A nanobody against a cyanobacterial DUF5331 protein

The target was a DUF5331 domain-containing protein from Cyanophyceae: MAFFDNFTASIRQKWLDYFQANKAWLLLQMEVKSNKTPDGGRRPASALILGVVNALEPKLGNLMVPFFKLNADEDALVDVLGLNFDPERELNPNGETPAIASPGQPTGVSRLLPDGEDDL

The starting nanobody, numbered sequentially along its chain, was: EVQLVESGGGLVQPGGSLRLSCAASGVTIKYAPVGWFRQAPGKGREFVATHLFTDSGIRTNYADSVKGRFTISRDNAGNSVYLQMNSLRAEDTAVYYCLFLNLGFTPDLKAIEYWGQGTQVTVSS

Folding the sequences together gives this model.
């Protein structure tokens, strides 16, 4: 639904801003525990992301109870919110090729949803 | 008016199969989180299965008691949800409800829960 897409885009930006401001300790914490992302990168653990975004957008708490009623695990919930991506890659878009380059592997994970979306 | 209407319940012998349907009207459920719950006599409503669309694809989950026997799915138009129930047991006897989360935004981001009226499944020899 269009309103949910706008909400997740806003949450995405708040998360990226937080990650950039807190990068020093988040990178250290990710050496202890991180999740692999579909774009081939890494991200903080799902519980950390959910805790942060709930603090940044307290209204998200209104969605958490119904989602957990559906027995959605925390990894699935991060994915539903559109946060299952590597924030370092998003903050450095020209860095889609790693500094120690693996040649020619675009990920294609920058799109929100595939089919059924109108480009109007 | 939003309506969810379950169908496909009935009386079946142990080991039998049923396919429940949940048809939505007045709203599109194509990408919405959906699930099945059940309520046995004298018990609270319990989770059975969920179907989620995510950026990484479709995620399904099942209560341990039904894993391997029940399968949740939905049609390509996204307005019906199904629960295929195989190898039914007496403990599966319950009223089955579908749930749809409408994430249509209000300023407080409250998800609206739409529940069906329920369909009775009775597993008896």
């Amino acid at each position: 639904m269009a309103f949910f897409d706008n909400f997740t885009a806003s949450i995405r930006q708040k998360w990226l801003d937080y990650f950039q401001a807190n990068k020093a300790w988040l990178l250290l914490q990710m050496e202890v525990k991180s999740n692999k992302t579909p774009d081939g990168g890494r991200r903080p653990a799902s519980a950390l992301i959910l805790g942060v975004v709930n603090a940044l957008e307290p209204k998200l708490g209104n969605l958490m109870v119904p989602f957990f009623k559906l027995n959605a695990d925390e990894d699935a919930l991060v994915d539903v919110l559109g946060l299952n991506f590597d924030p370092e890659r998003e903050l450095n878009p020209n860095g889609e090729t790693p500094a120690i380059a693996s040649p020619g592997q675009p990920t294609g994970v920058s799109r929100l949803l595939p089919d059924g979306e109108d480009d109007l | 008016e939003v309506q969810l209407v379950e169908s496909g319940g009935g009386l079946v012998q142990p080991g039998g199969s049923l396919r429940l349907s949940c048809a939505a009207s007045g709203v599109t459920i194509k990408y919405a989180p959906v699930g099945w719950f059940r309520q046995a006599p004298g018990k609270g409503r319990e989770f059975v299965a969920t179907h989620l669309f995510t950026d990484s694809g479709i995620r399904t989950n099942y209560a341990d008691s039904v894993k391997g026997r029940f399968t949740i799915s939905r049609d390509n138009a996204g307005n019906s949800v199904y629960l295929q129930m195989n190898s039914l047991r007496a403990e599966d006897t319950a009223v089955y409800y579908c749930l749809f989360l409408n994430l249509g935004f209000t300023p407080d981001l409250k998800a609206i829960e739409y529940w069906g009226q329920g369909t009775q499944v009775t597993v008896s020899s």

All structures and changes in binding were predicted computationally, and none was confirmed by measurement.

The first round paired D55L with E113D, and the likely result was worse binding. Binder D55, in CDR2, had grazed target D79 and G82, while E113, in CDR3, formed a salt bridge with target K69. A shorter acid might have struggled to reach that lysine, but the variant could not be placed reliably, leaving the cause open. The starting design remained the running best.

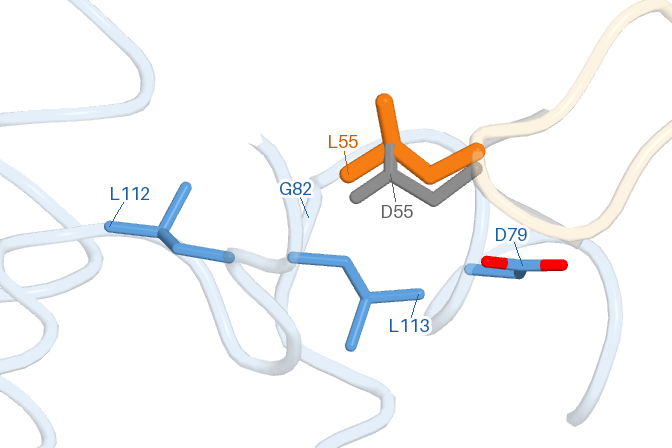
D55L near target D79 and G82, with the old side chain in gray, the new one in orange and target residues in blue. Here and below, any dashes link polar atoms that lie close in one sampled model; the text counts only contacts that most of the models share.

After P33G and R59I, predicted affinity was lower, and both were dropped. Binder P33, in CDR1, had brushed target F67 and L70; R59, in CDR2, had rested against target A76 and paired with D79. Isoleucine cannot form that salt bridge and glycine loosens a backbone, but without a dependable pose neither could be blamed.

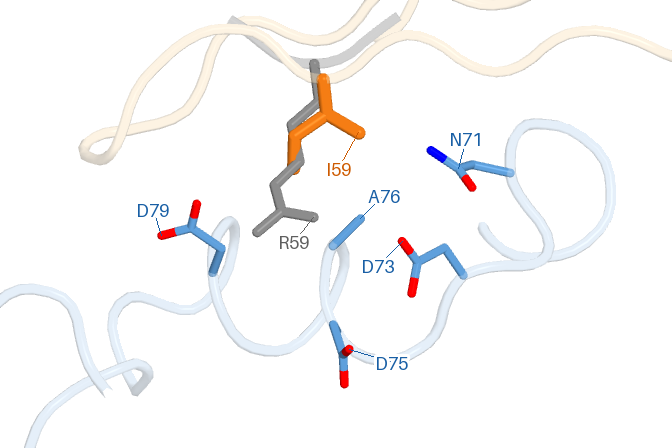
R59I near target D73, A76 and D79.

In this binder, L109K left predicted binding about the same and was not kept. The CDR3 leucine had lain against target F7 and K59, whereas lysine found no lasting partner. Binder L103 reached target L63, perhaps compensating in part.

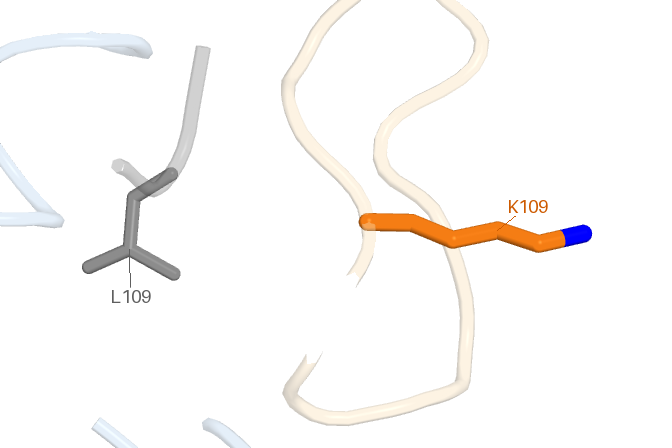
L109K, with the old binder laid onto the new pose and no target residue close enough to draw.

Taking on D55Y, P107D and A111V brought little change in expected binding, so the starting design stood. Binder Y55 hydrogen-bonded to target T8 and covered V80, L81 and G82. In CDR3, D107 met target F3 and kept the backbone bond to K59, while V111 retained alanine's contacts with target L63 and P66. The pose shifted and other contacts were lost, possibly cancelling the gains.

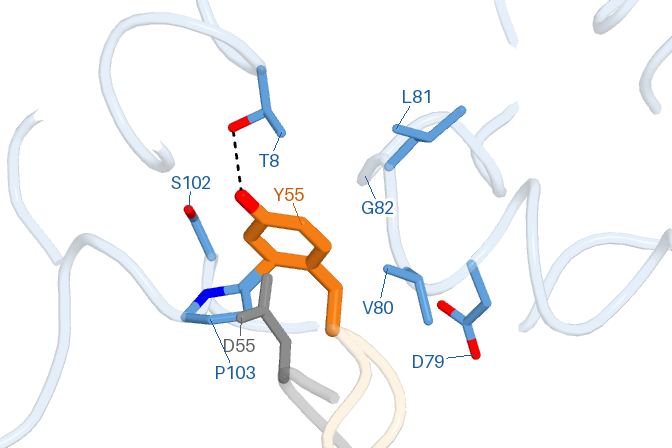
D55Y among target T8, V80, L81 and G82.

For V34P, L103M and F105Y together, predicted affinity was essentially unaltered, and none was retained. Binder position 34, in CDR1, still only skimmed target L70. Methionine at 103 extended leucine's contact with target F4 to L63, F67 and V80, but tyrosine at 105 largely gave up phenylalanine's contact with target F3.

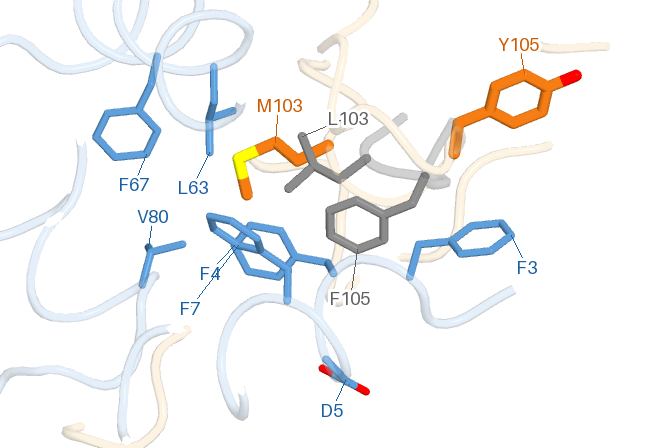
L103M and F105Y near target F3, F4, L63, F67 and V80.

As a result of P33V and D108Y, predicted affinity fell, and the pair was discarded. Binder P33 had lain at the edge of target F67 and L70, and D108, in CDR3, had made a backbone hydrogen bond to target N62. No trustworthy pose emerged to explain the loss.

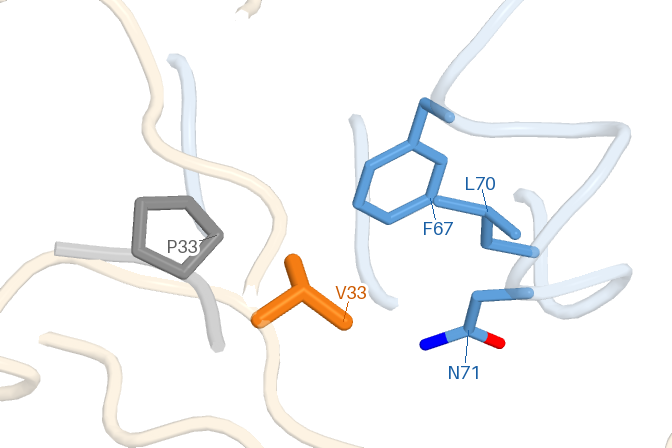
P33V near target F67, L70 and N71.

With D55P and L103I, the likely result was better binding, and this design became the running best. Binder P55 settled against target D79, plausibly helping by removing an acid from beside another acid. I103 touched target F4, as leucine had. Binder D108 gained a salt bridge with target K59, although P107 and L109 lost their contacts with it.

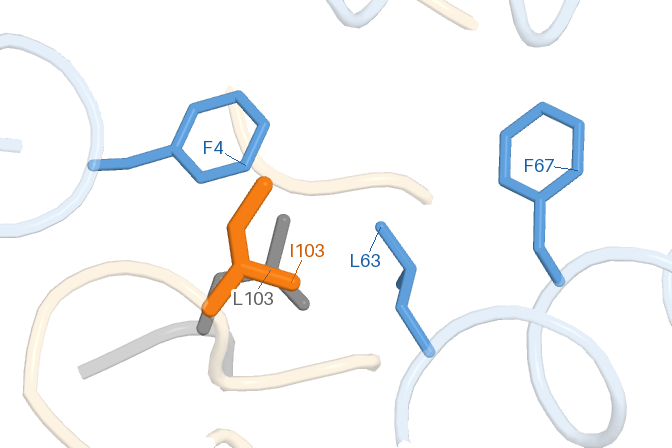
L103I near target F4, L63 and F67.

After L99Y, P107D and A111V, predicted affinity was higher, and all were carried forward. In CDR3, Y99 took over leucine's contact with target L70. Binder D107 hydrogen-bonded to target N6, where proline had only grazed F3, and V111 reached target L63, where alanine by then had no regular partner. The latter two replacements had earlier brought no gain alongside D55Y, so their value may have depended on context.

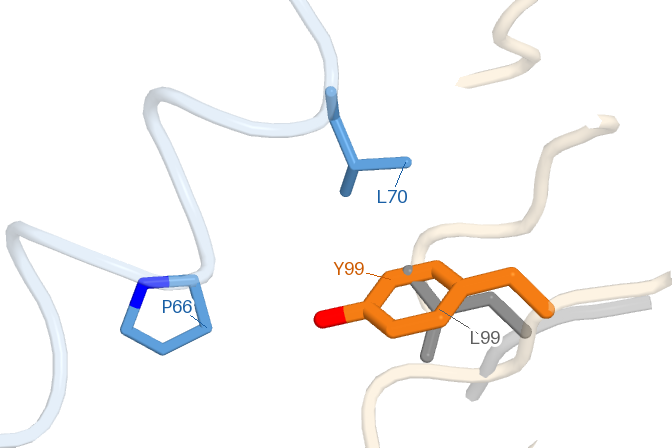
L99Y beside target P66 and L70.

In this binder, T54E with P55V sharply reduced predicted binding and was rejected. Binder T54, in CDR2, had hydrogen-bonded to target D79; glutamate put a negative charge beside it instead. V55 made a backbone bond to D79 but lacked proline's contacts with target F3 and F4. Charge repulsion was a plausible cause, though the replacements were not separated.

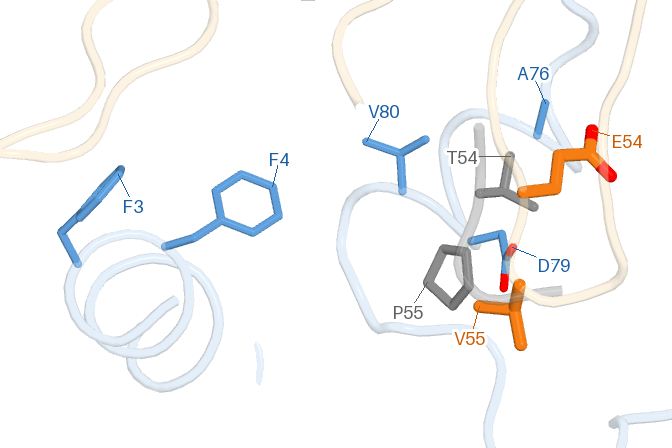
T54E and P55V near target F3, F4 and D79.

Reverting with Y99L meant an expected loss of binding, so tyrosine stayed. Its ring had rested against target L70, which leucine now scarcely reached, and contacts around target N71 rearranged. This lone replacement suggested that the larger aromatic side chain filled the site better.

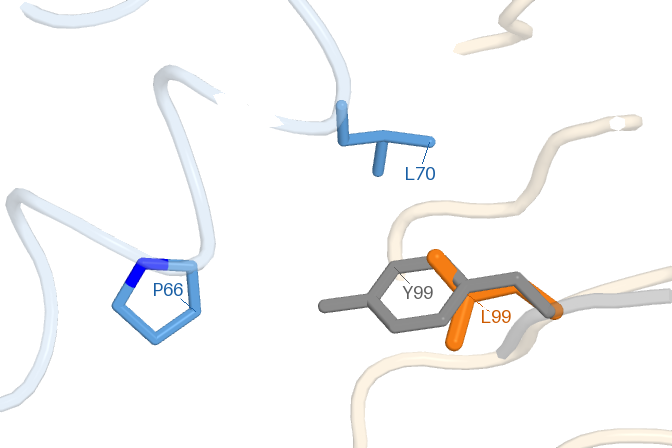
Y99L beside target P66 and L70.

For T50N with D108E, predicted affinity was compromised, and the running best held. Binder position 50, in CDR2, traded contact with target L70 for a hydrogen bond to N71. E108 made a backbone bond to target N62 in place of aspartate's salt bridge with K59. Framework residues F37 and F47 also lost contacts along target K69 to N71, so several losses may have contributed.

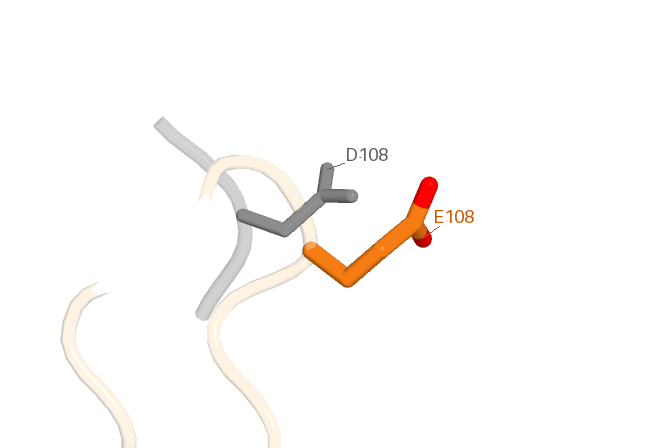
D108E, with the old binder laid onto the new pose and no target residue close enough to draw.

As a result of T106K, predicted affinity rose, giving a new running best. The CDR3 threonine had made a backbone hydrogen bond to target D5. Lysine lay against D5, and its backbone paired with that of target N6 and F7. That pairing probably mattered; a positive charge near D5 may also have suited, although no salt bridge appeared.

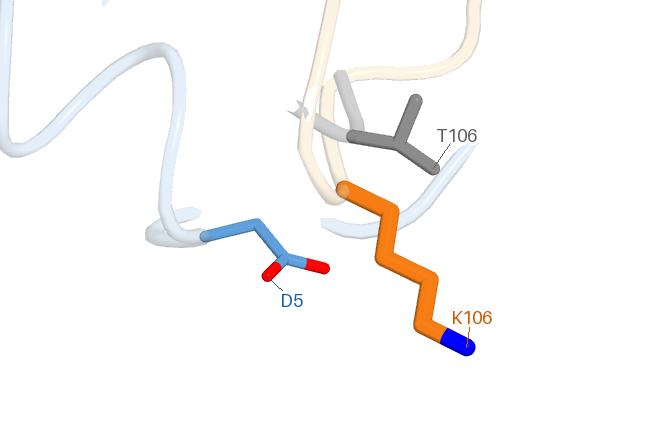
T106K beside target D5.

With P55R, the likely result was worse binding, and proline was kept. Proline had nestled against target F3, F4 and D79. Arginine hydrogen-bonded to target T8 and the backbone of F3, D79 and V80, but F4 contact vanished, and binder I103, F105 and K106 lost contacts near the target's N-terminus. The added bonds apparently did not repay that disturbance.

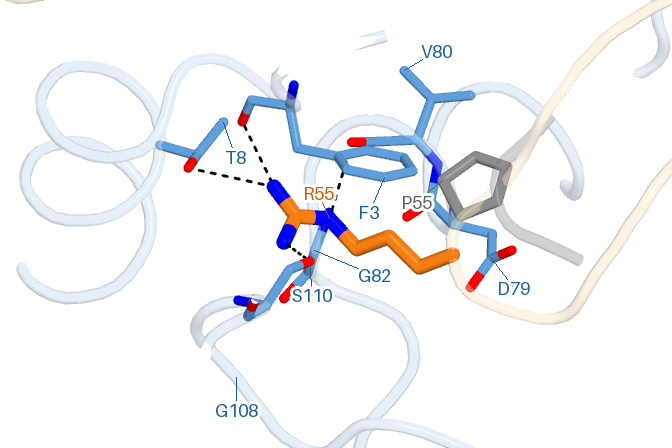
P55R among target F3, T8, D79 and V80.

After V111I, predicted affinity was lower, so valine remained. Both side chains touched target N62 and L63, and the contacts did not explain the decline.

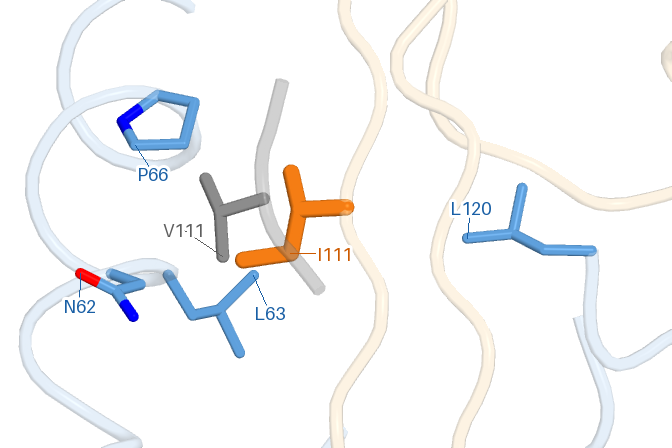
V111I near target N62, L63 and P66.

In this binder, F53N reduced predicted binding and was not adopted. The CDR2 phenylalanine had only skimmed target M1, F3 and V80, and asparagine skimmed F3 alone. Binder T54, L101 and I103 lost contacts with target V80, L70 and M1, respectively, suggesting that the ring had helped position the loops.

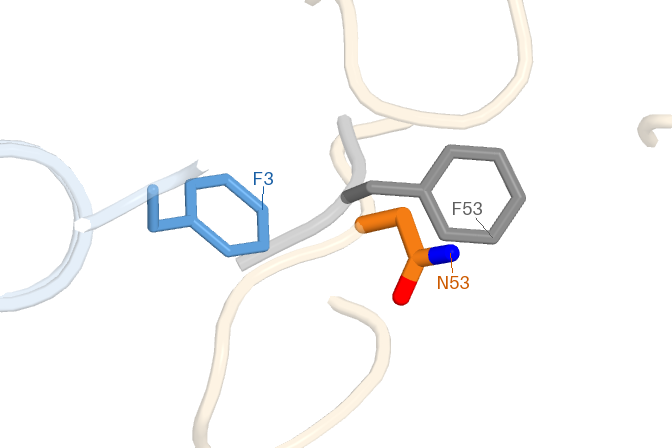
F53N beside target F3.

Combining A32Q, F53N and N102Y left expected binding about the same, and the running best stood. Binder position 32, in CDR1, stayed clear of the target, N53 drew away from it, and Y102, in CDR3, grazed target D119 where asparagine had no partner. Since F53N alone had been unfavorable, its companions may have offset it.

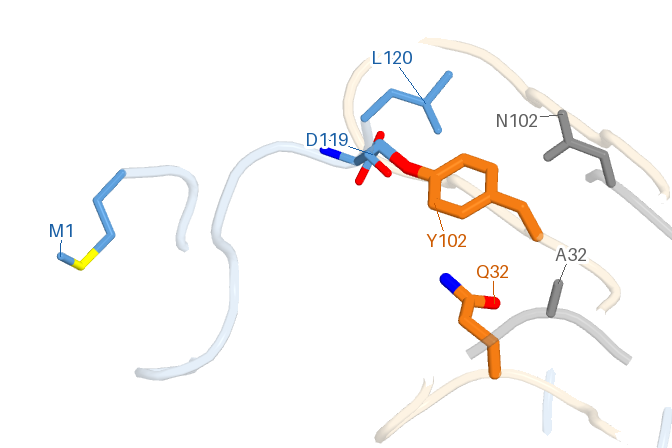
N102Y and A32Q, with target M1, D119 and L120.

For I103L, predicted affinity was severely compromised, and isoleucine stayed. It had contacted target M1 and L63; leucine turned to F4 instead, while binder P55 lost target F3 and F4, and L101 lost target L70. The side chains are isomers, so shape, probably branching next to the backbone, seemed to matter more than hydrophobicity.

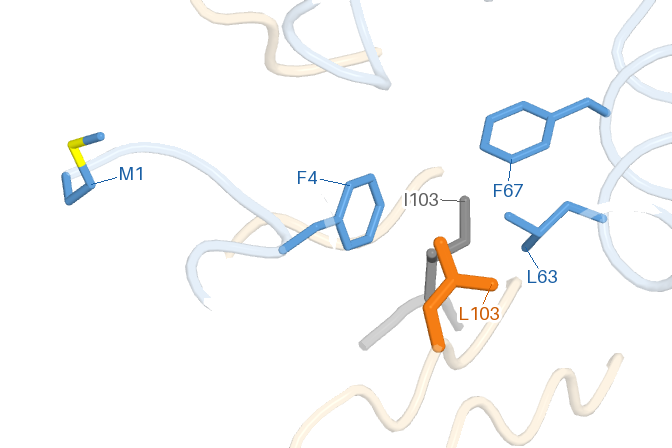
I103L among target M1, F4, L63 and F67.

The best design overall carried D55P, L99Y, L103I, T106K, P107D and A111V. It was predicted to bind far better than the start, with moderate confidence in the modelled interface.

Its sequence was: EVQLVESGGGLVQPGGSLRLSCAASGVTIKYAPVGWFRQAPGKGREFVATHLFTPSGIRTNYADSVKGRFTISRDNAGNSVYLQMNSLRAEDTAVYYCYFLNIGFKDDLKVIEYWGQGTQVTVSS

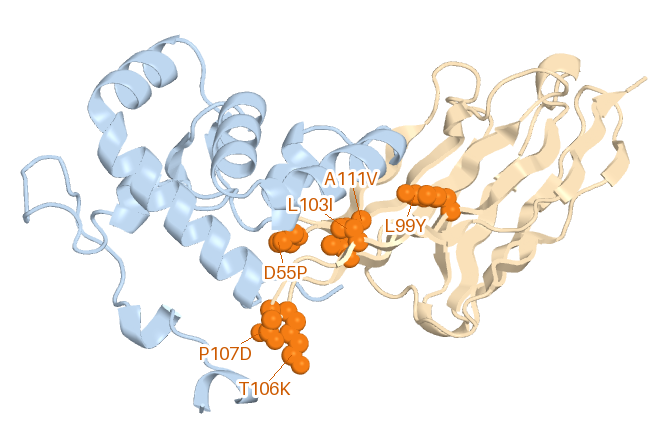
The final complex, with the target in pale blue, the binder in pale orange and the side chains changed from the start as orange spheres.

The predictions favored closely fitted, largely nonpolar cover for this target. Binder F37, F47, T50, Y99 and L101 gathered around target L70, with tyrosine preferred to leucine at 99. Binder I103, F105, L109 and V111 surrounded target L63, with isoleucine preferred to leucine at 103 and valine to isoleucine at 111. Compact P55 suited target F3 and F4, and F53 was best left aromatic.

Polar contacts bordered that surface. The favored design offered target D79 small hydroxyl side chains at binder 54 and 56, paired the backbone of F105 and K106 with the target around N6 and F7, and bonded D107 to target N6. Binder R59, D108 and E113 formed salt bridges with target D73, K59 and K69, respectively, although these were never tested singly. The predictions argued against arginine at binder 55 and, less directly, against acids beside target D79 or replacing binder P33. Extra contacts at one position were no assurance of a predicted gain when neighboring contacts gave way.